Client: The target is an invasion associated locus B family protein from an unclassified Mesorhizobium.

Target sequence: MGIKSVGAGIACLLVSTTWVQAAPRLLSRHGAWGVYSYRADTTRCYVLSVPVSKLPAGVDHGENFVTVSRTPVEEQPEAIMGYRLKPGSNINVVIADQRFSMFTQDNKAWLQNAGEDRSMISAMRAGSNMKLFATSWRGTQTQYVYSLMGLSAALQASSACK

Starting binder: DNEFLREMLLDEIFRAVRVRAFKLLKRLKAKYGNDREAVRKAFEERYDELMREVVAEKVISGFDEEELFEEFKEKSGLEKMEILFNIVMK

Co-folded model of the target and the binder:
Amino acid sequence: MGIKSVGAGIACLLVSTTWVQAAPRLLSRHGAWGVYSYRADTTRCYVLSVPVSKLPAGVDHGENFVTVSRTPVEEQPEAIMGYRLKPGSNINVVIADQRFSMFTQDNKAWLQNAGEDRSMISAMRAGSNMKLFATSWRGTQTQYVYSLMGLSAALQASSACK
Amino acid sequence: DNEFLREMLLDEIFRAVRVRAFKLLKRLKAKYGNDREAVRKAFEERYDELMREVVAEKVISGFDEEELFEEFKEKSGLEKMEILFNIVMK
């Protein structure tokens, strides 16, 4: 009876299938930034980091990210919060002495146009830290610090993903 | 269907819709000037078709176009363009 052997092999294969091919794959890390790829109509890449600090302390922030995706024409930053943002609020971004405002929808935020995308990316490449100030749908004011260490190397690596 | 890919696709659609909505609002402001009601009404009449055009262009294999449009419209209805409207009309 090969039932025990077949069952064990099948169980191992079934566990393997729980990580789906469509999920993003980490290609490399550069300081605080990971380079990820995923398969859509073509292979696409983006870079991602998580906060090094979150305020207020003792509050469930969920999972929070900043990504920079690569399009054919530009690098596009996006903030992703672990909660819904207050409708009509903006996320304020501070990098050194520069400030940016990201418009929000649900749990995500973007800059208003390509010119602002390029300006923020330039500030991010030149900076050491980035602070985000947000307002949750309940009115809680939240703050996040991201390290910009390794971002330029990560962006360079992601450009080879075409 | 793949939840990660759906999220990425909806984001791409939203950004493209916002770009086209911005251009449309600028044209309407040029036509109607500071008449906010006229600009808003004209935009509202065109927004559904604008969303459909972008969804049709961005949809990829594995996703149903009509389902994607309905999900996008639910999340990104006319109210979500209010910030953009105010930027143009300032």
């Amino acid at each position: 009876m090969g039932i025990k052997s077949v069952g064990a092999g099948i169980a191992c294969l079934l566990v393997s299938t729980t990580w789906v091919q469509a999920a993003p794959r980490l290609l490399s890390r550069h300081g605080a930034w990971g380079v990820y790829s995923y398969r859509a109509d073509t292979t696409r890449c983006y870079v991602l980091s998580v906060p090094v600090s979150k305020l207020p302390a003792g509050v469930d922030h969920g999972e929070n990210f900043v990504t920079v995706s690569r399009t054919p024409v530009e690098e596009q930053p996006e903030a992703i919060m672990g909660y819904r943002l207050k409708p009509g609020s903006n996320i304020n971004v501070v990098i050194a002495d520069q400030r940016f405002s990201m418009f929000t929808q649900d749990n995500k935020a973007w800059l208003q146009n390509a010119g602002e995308d390029r300006s923020m990316i330039s500030a991010m490449r030149a900076g050491s830290n980035m602070k985000l100030f947000a307002t949750s749908w309940r009115g809680t004011q939240t703050q996040y610090v991201y390290s910009l260490m390794g971002l330029s190397a990560a962006l360079q690596a992601s450009s080879a993903c075409k | 269907d793949n939840e990660f890919l759906r999220e990425m696709l909806l984001d791409e659609i939203f950004r493209a819709v916002r770009v086209r909505a911005f251009k449309l609002l600028k044209r309407l402001k040029a036509k109607y000037g500071n008449d906010r009601e006229a600009v808003r009404k004209a935009f509202e009449e065109r927004y559904d078709e604008l969303m459909r055009e972008v969804v049709a262009e961005k949809v990829i294999s594995g996703f149903d176009e009509e389902e994607l449009f309905e999900e996008f419209k639910e999340k990104s209805g006319l109210e979500k363009m209010e910030i953009l409207f105010n930027i143009v009309m300032k």

Consultant: All the structures here are computer models, and the effects on binding are predicted from them rather than measured.

Client: With the starting binder as the reference, what does E7I/R15S do in trial 1?

Consultant: It is predicted to be harmful. In the binder's first helix, Glu7 forms a salt bridge with target Lys108, while Arg15 pairs with target Asp117, hydrogen-bonds to Gln76 and rests against Trp110. Neither isoleucine nor serine can keep a salt bridge, which may explain the setback, though the variant's placement is too uncertain to show new contacts.

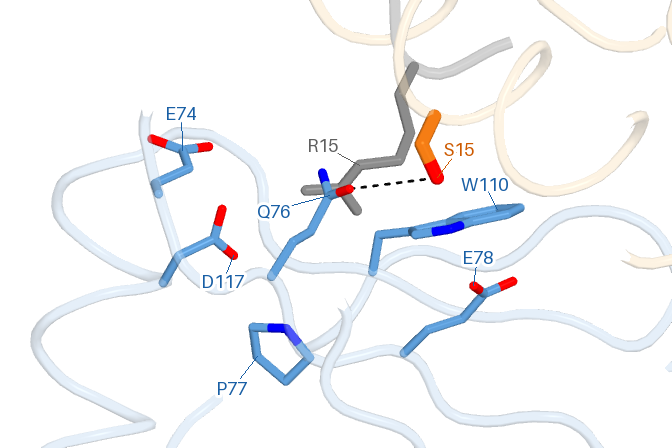
R15S near target Gln76, Trp110 and Asp117, with the old side chain in gray, the new one in orange and target residues in blue. Each close-up shows one of several predicted models, with close polar atoms joined by dashes; the discussion ignores those that don't recur across predictions.

Client: What about E12R/R15S in trial 2?

Consultant: This pair is also predicted to be harmful. Binder Glu12 forms a salt bridge with target Arg44, so arginine would put like charges together, while serine again lacks the reach and charge of binder Arg15. No dependable binding position emerges, and either replacement could be responsible.

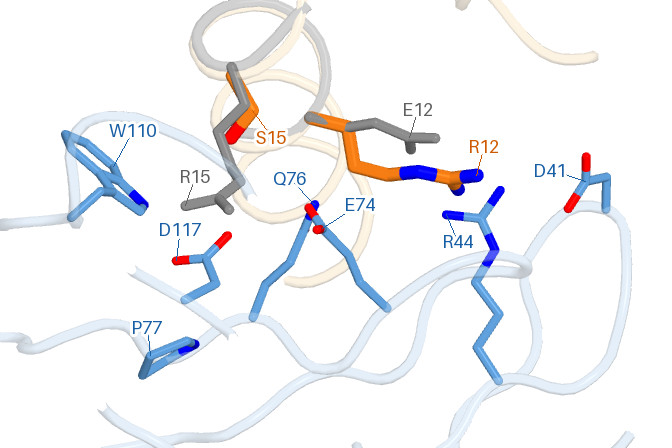
E12R/R15S overlaid on the reference pose, near target Arg44, Gln76, Trp110 and Asp117.

Client: Trial 3 is F14D/R18F. How does it fare?

Consultant: The prediction is that it is harmful. Binder Phe14 lies against target Phe103, Gln105 and Trp110, and binder Arg18 touches target Phe103 and Gln112. The new contacts are unresolved, but a small, charged aspartate probably suits that aromatic patch poorly, and a ring one helical turn along does not appear to compensate.

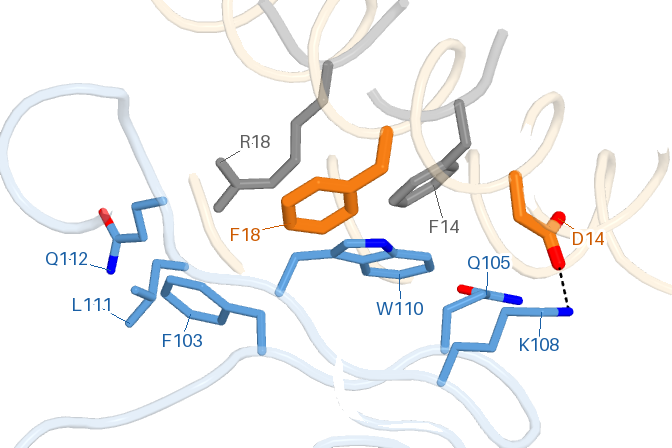
F14D/R18F with target Phe103, Gln105, Trp110 and Gln112.

Client: And R15T/I60L in trial 4?

Consultant: That is predicted to be harmful too. Threonine is probably too short to replace binder Arg15, and its branched side chain is less suited to a helix. Ile60, in a binder loop, touches target Ala40 and Asp41; leucine keeps its nonpolar character but alters its shape. The model cannot place this variant reliably, so those explanations are inferences.

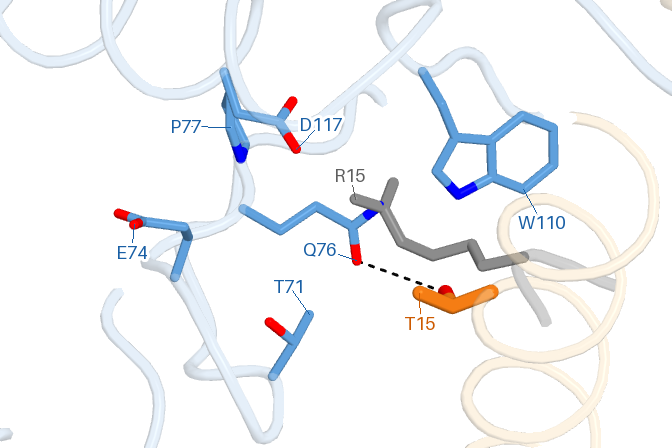
R15T with target Gln76, Trp110 and Asp117.

Client: What happens with F4L/I60K in trial 5?

Consultant: A harmful effect is predicted. Near the start of the binder's first helix, Phe4 nestles against target Pro24, Tyr38 and Tyr46. Leucine lacks the flat ring that often suits such neighbors, and lysine brings charge to a nonpolar position in the binder's loop. Either may contribute, with no clear bound arrangement to distinguish them.

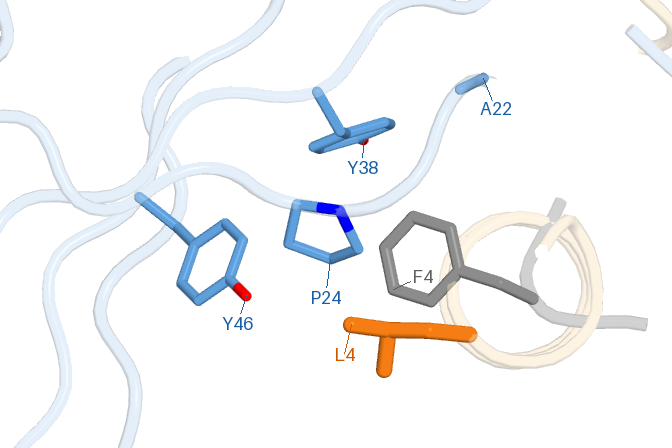
F4L with target Ala22, Pro24, Tyr38 and Tyr46.

Client: Trial 6 makes K75N/I83V. What is the result?

Consultant: It is predicted to be harmful. In the binder's third helix, Lys75 has a backbone hydrogen bond with target Gln105, and Ile83 touches target Gly88. Valine might fall short of that glycine, but asparagine could in principle keep a backbone bond. The old contacts explain little here, and the new ones are uncertain.

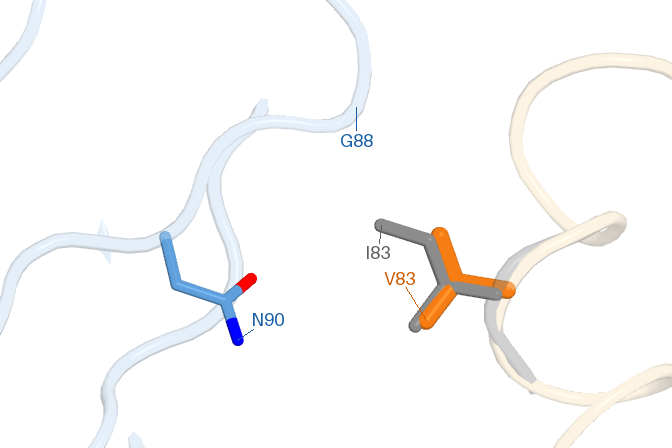
I83V overlaid on the reference pose, near target Gly88 and Asn90.

Client: How does F4D/I60L do in trial 7?

Consultant: These replacements are predicted to be harmful. Aspartate would put a charge where binder Phe4 meets the target's proline and tyrosines, probably losing ring contacts while being costly to shield from water. The variant has no trustworthy placement, and a contribution from I60L cannot be excluded.

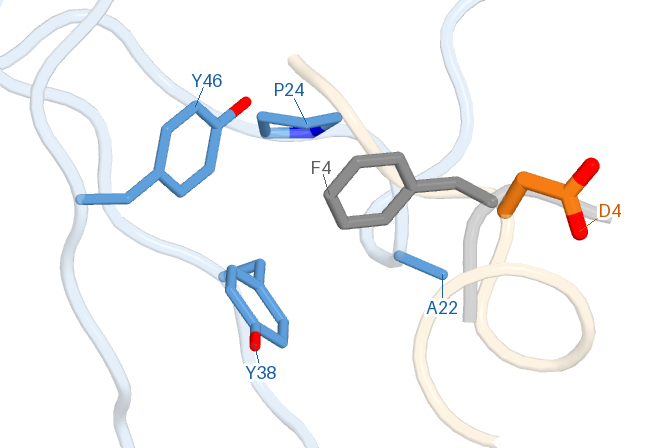
F4D overlaid on the reference pose, near target Pro24, Tyr38 and Tyr46.

Client: What about D11M/I87Y in trial 8?

Consultant: It is predicted to be harmful, so the starting binder remains the reference. Binder Asp11 sits near the like charge of target Glu78 but forms a salt bridge with target Lys108, so methionine removes an attraction along with a repulsion. Binder Ile87, in the third helix, only grazes target Gln112, and tyrosine adds bulk there. Lost pairing or crowding could matter, though the variant's fit is unresolved.

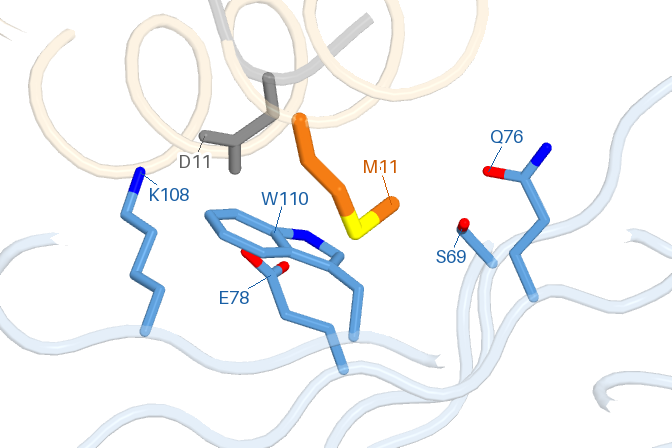
D11M with target Glu78, Lys108 and Trp110.

Client: Trial 9 is R27E/Y47F. How does it fare?

Consultant: It is predicted to be very helpful, and it becomes the reference. Binder positions 27 and 47, in the first and second helices, have no consistent contact with the target before or after. Yet the binder shifts: its Phe4 gains target Ala23, its Met8 gains target Tyr46, and its Arg15 trades a salt bridge with target Asp117 for one with Glu78. Meanwhile, binder Phe14 leaves target Gln105, and binder Ile83 leaves target Gly88.

Reversing one charge and removing a hydroxyl may alter how the helices settle, but the contacts do not reveal the cause or which replacement matters.

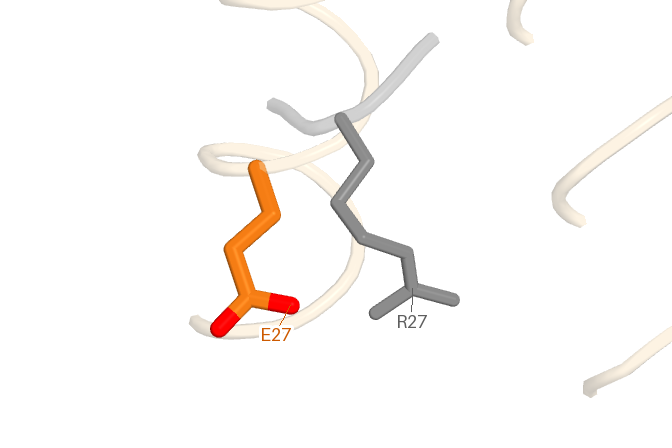
R27E, with no target residue close enough to be drawn.

Client: With those carried forward, what does E7D/R18L do in trial 10?

Consultant: The pair is predicted to be very harmful. Binder Glu7 has no lasting target contact in this reference. Binder Arg18, however, now lies against target Phe103 and Trp110, hydrogen-bonds to the Leu111 backbone and pairs with Asp117. Leucine can supply neither polar interaction, making it the likelier cause, although the variant cannot be positioned with confidence.

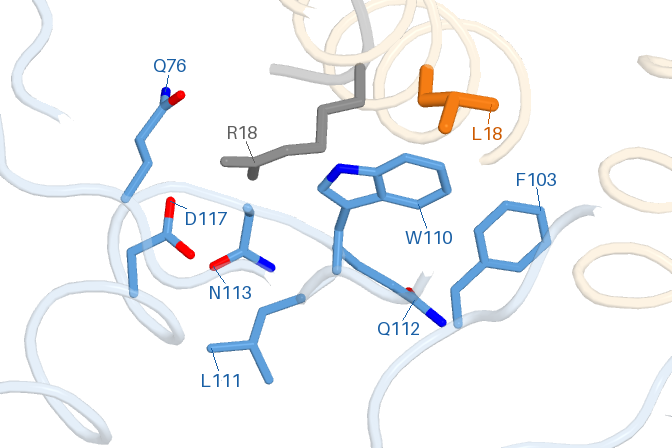
R18L with target Phe103, Trp110, Leu111 and Asp117.

Client: And F4M/M8A in trial 11?

Consultant: A strongly harmful effect is predicted. Binder Phe4 covers target Ala22, Ala23, Pro24 and Tyr38, while binder Met8, a turn along the helix, meets target Tyr38 and Tyr46. Swapping the ring for a flexible chain and trimming its neighbor to a methyl group probably leaves this patch poorly covered. No reliable new contacts can be described.

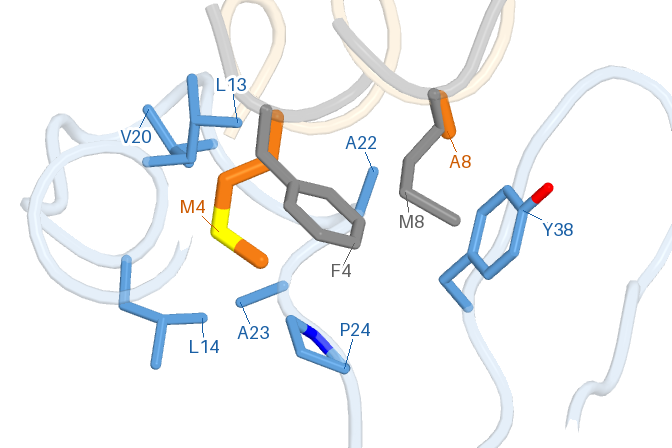
F4M/M8A overlaid on the reference pose, near target Ala22, Ala23, Pro24 and Tyr38.

Client: What comes of R15Q/R18Q in trial 12?

Consultant: It is predicted to be very harmful. Binder Arg15 and Arg18 form salt bridges with target Glu78 and Asp117, respectively. Glutamine can still donate hydrogen bonds, but it is shorter and neutral. The model finds no convincing fit, suggesting that polarity alone is insufficient at one or both positions.

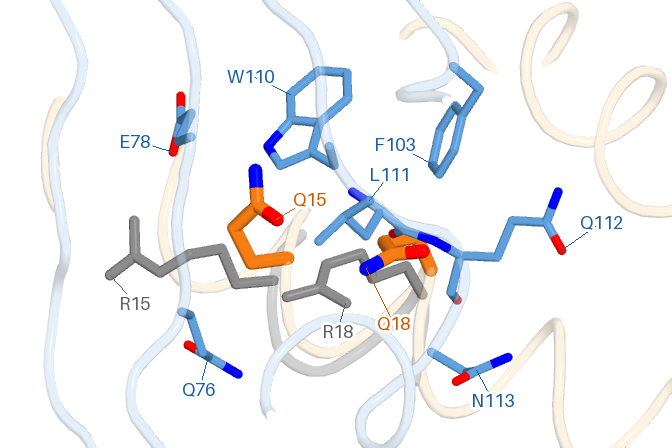
R15Q/R18Q overlaid on the reference pose, near target Gln76, Glu78, Phe103 and Trp110.

Client: How about R15K/R18H in trial 13?

Consultant: This too is predicted to be very harmful. Lysine keeps the charge of binder Arg15 but lacks its broad hydrogen-bonding tip, which may matter beside target Gln76 and Glu78. Histidine is shorter than binder Arg18 and usually neutral, so it probably cannot bridge to target Asp117. The placement is again uncertain, and lysine's own effect is not isolated.

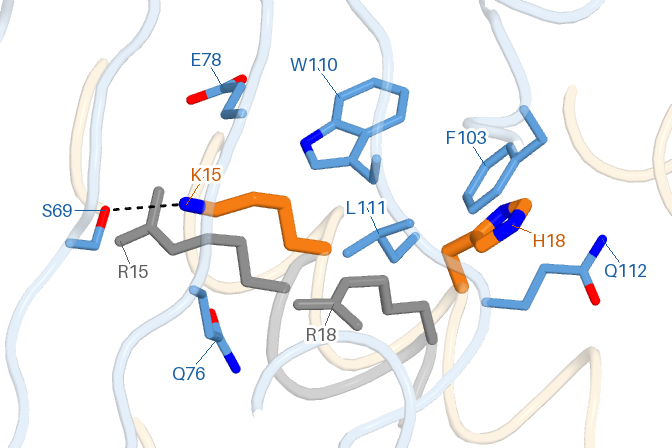
R15K/R18H with target Gln76, Glu78, Phe103 and Trp110.

Client: Trial 14 makes E3V/K80L. What is the result?

Consultant: The predicted effect is strongly helpful, and this variant becomes the reference. In the binder's third helix, Lys80 hydrogen-bonds to target Gln105 and lies against it and Trp110, whereas Leu80 meets target Phe103, a natural partner for a nonpolar side chain. Binder Phe14 also regains target Gln105, and binder Ser61 gains hydrogen bonding with target Asp41.

Position 3, in the binder's first helix, makes no regular target contact as glutamate or valine. That makes leucine the more obvious explanation, but the pairing leaves the credit unsettled.

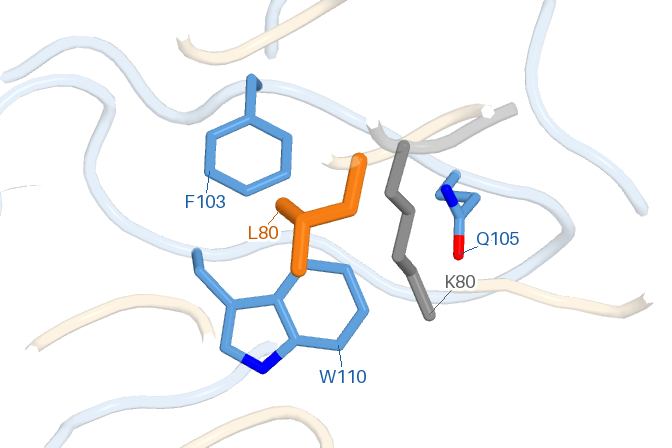
K80L with target Phe103, Gln105 and Trp110.

Client: With those carried forward, what does I60V/D64S do in trial 15?

Consultant: It is predicted to be harmless but brings no clear gain, so the reference stays. In the binder's loop, Val60 touches target Ala40 and Asp41 just as Ile60 does, suggesting that the smaller branched side chain suffices. Neither aspartate nor serine at binder position 64 engages the target consistently.

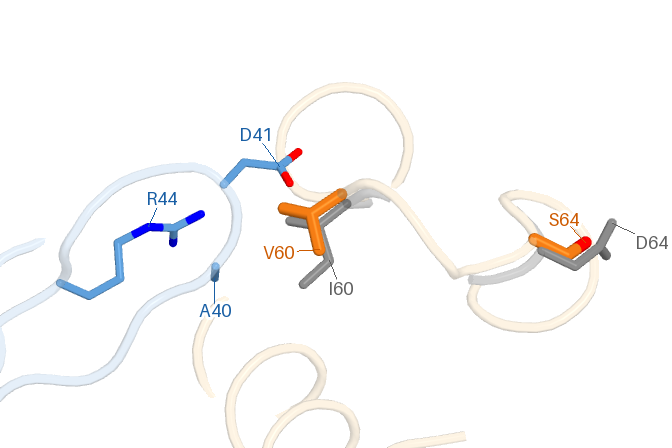
I60V/D64S with target Ala40, Asp41 and Arg44.

Client: Which design comes out best overall?

Consultant: The trial 14 design, carrying E3V/R27E/Y47F/K80L, is predicted to bind far better than the start, and its interface is modelled with confidence.

Its sequence is: DNVFLREMLLDEIFRAVRVRAFKLLKELKAKYGNDREAVRKAFEERFDELMREVVAEKVISGFDEEELFEEFKEKSGLELMEILFNIVMK

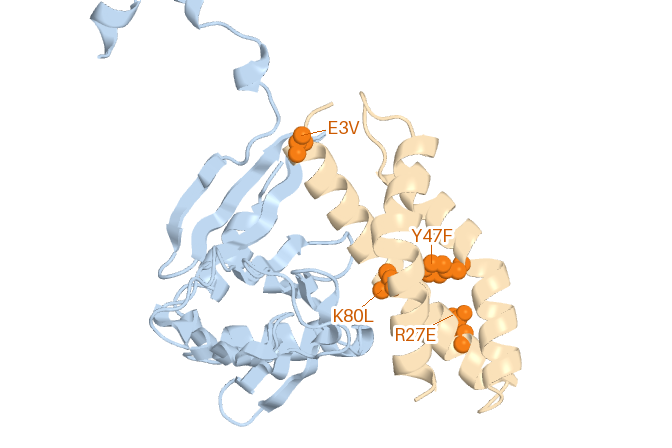
The whole final complex, with the target in pale blue, the binder in pale orange and side chains that differ from the start as orange spheres.

Client: What does this target want from a binder?

Consultant: The predictions favor covering two aromatic patches, with matched charges alongside. Binder Phe4, Leu5 and Met8 supply large nonpolar side chains around target Tyr38. Binder Phe14 meets target Phe103 and Trp110, while binder Leu80, Ile83, Leu84 and Ile87 add nonpolar contact with that same Phe103.

For charge, the favored design pairs binder Asp11 and Glu12 with target Lys108 and Arg44, and binder Arg15 and Arg18 with target Glu78 and Asp117. In the binder's loop, isoleucine or valine suits position 60, next to a hydrogen-bonding Ser61.

The predictions disfavor variants that replace those arginines, remove the rings at binder positions 4 or 14, or give up the acids at 11 or 12. Because the replacements come in pairs, each single-position preference is an inference. Positions outside the interface deserve attention too, since the predictions favor binder Glu27 with Phe47 even though neither steadily touches the target.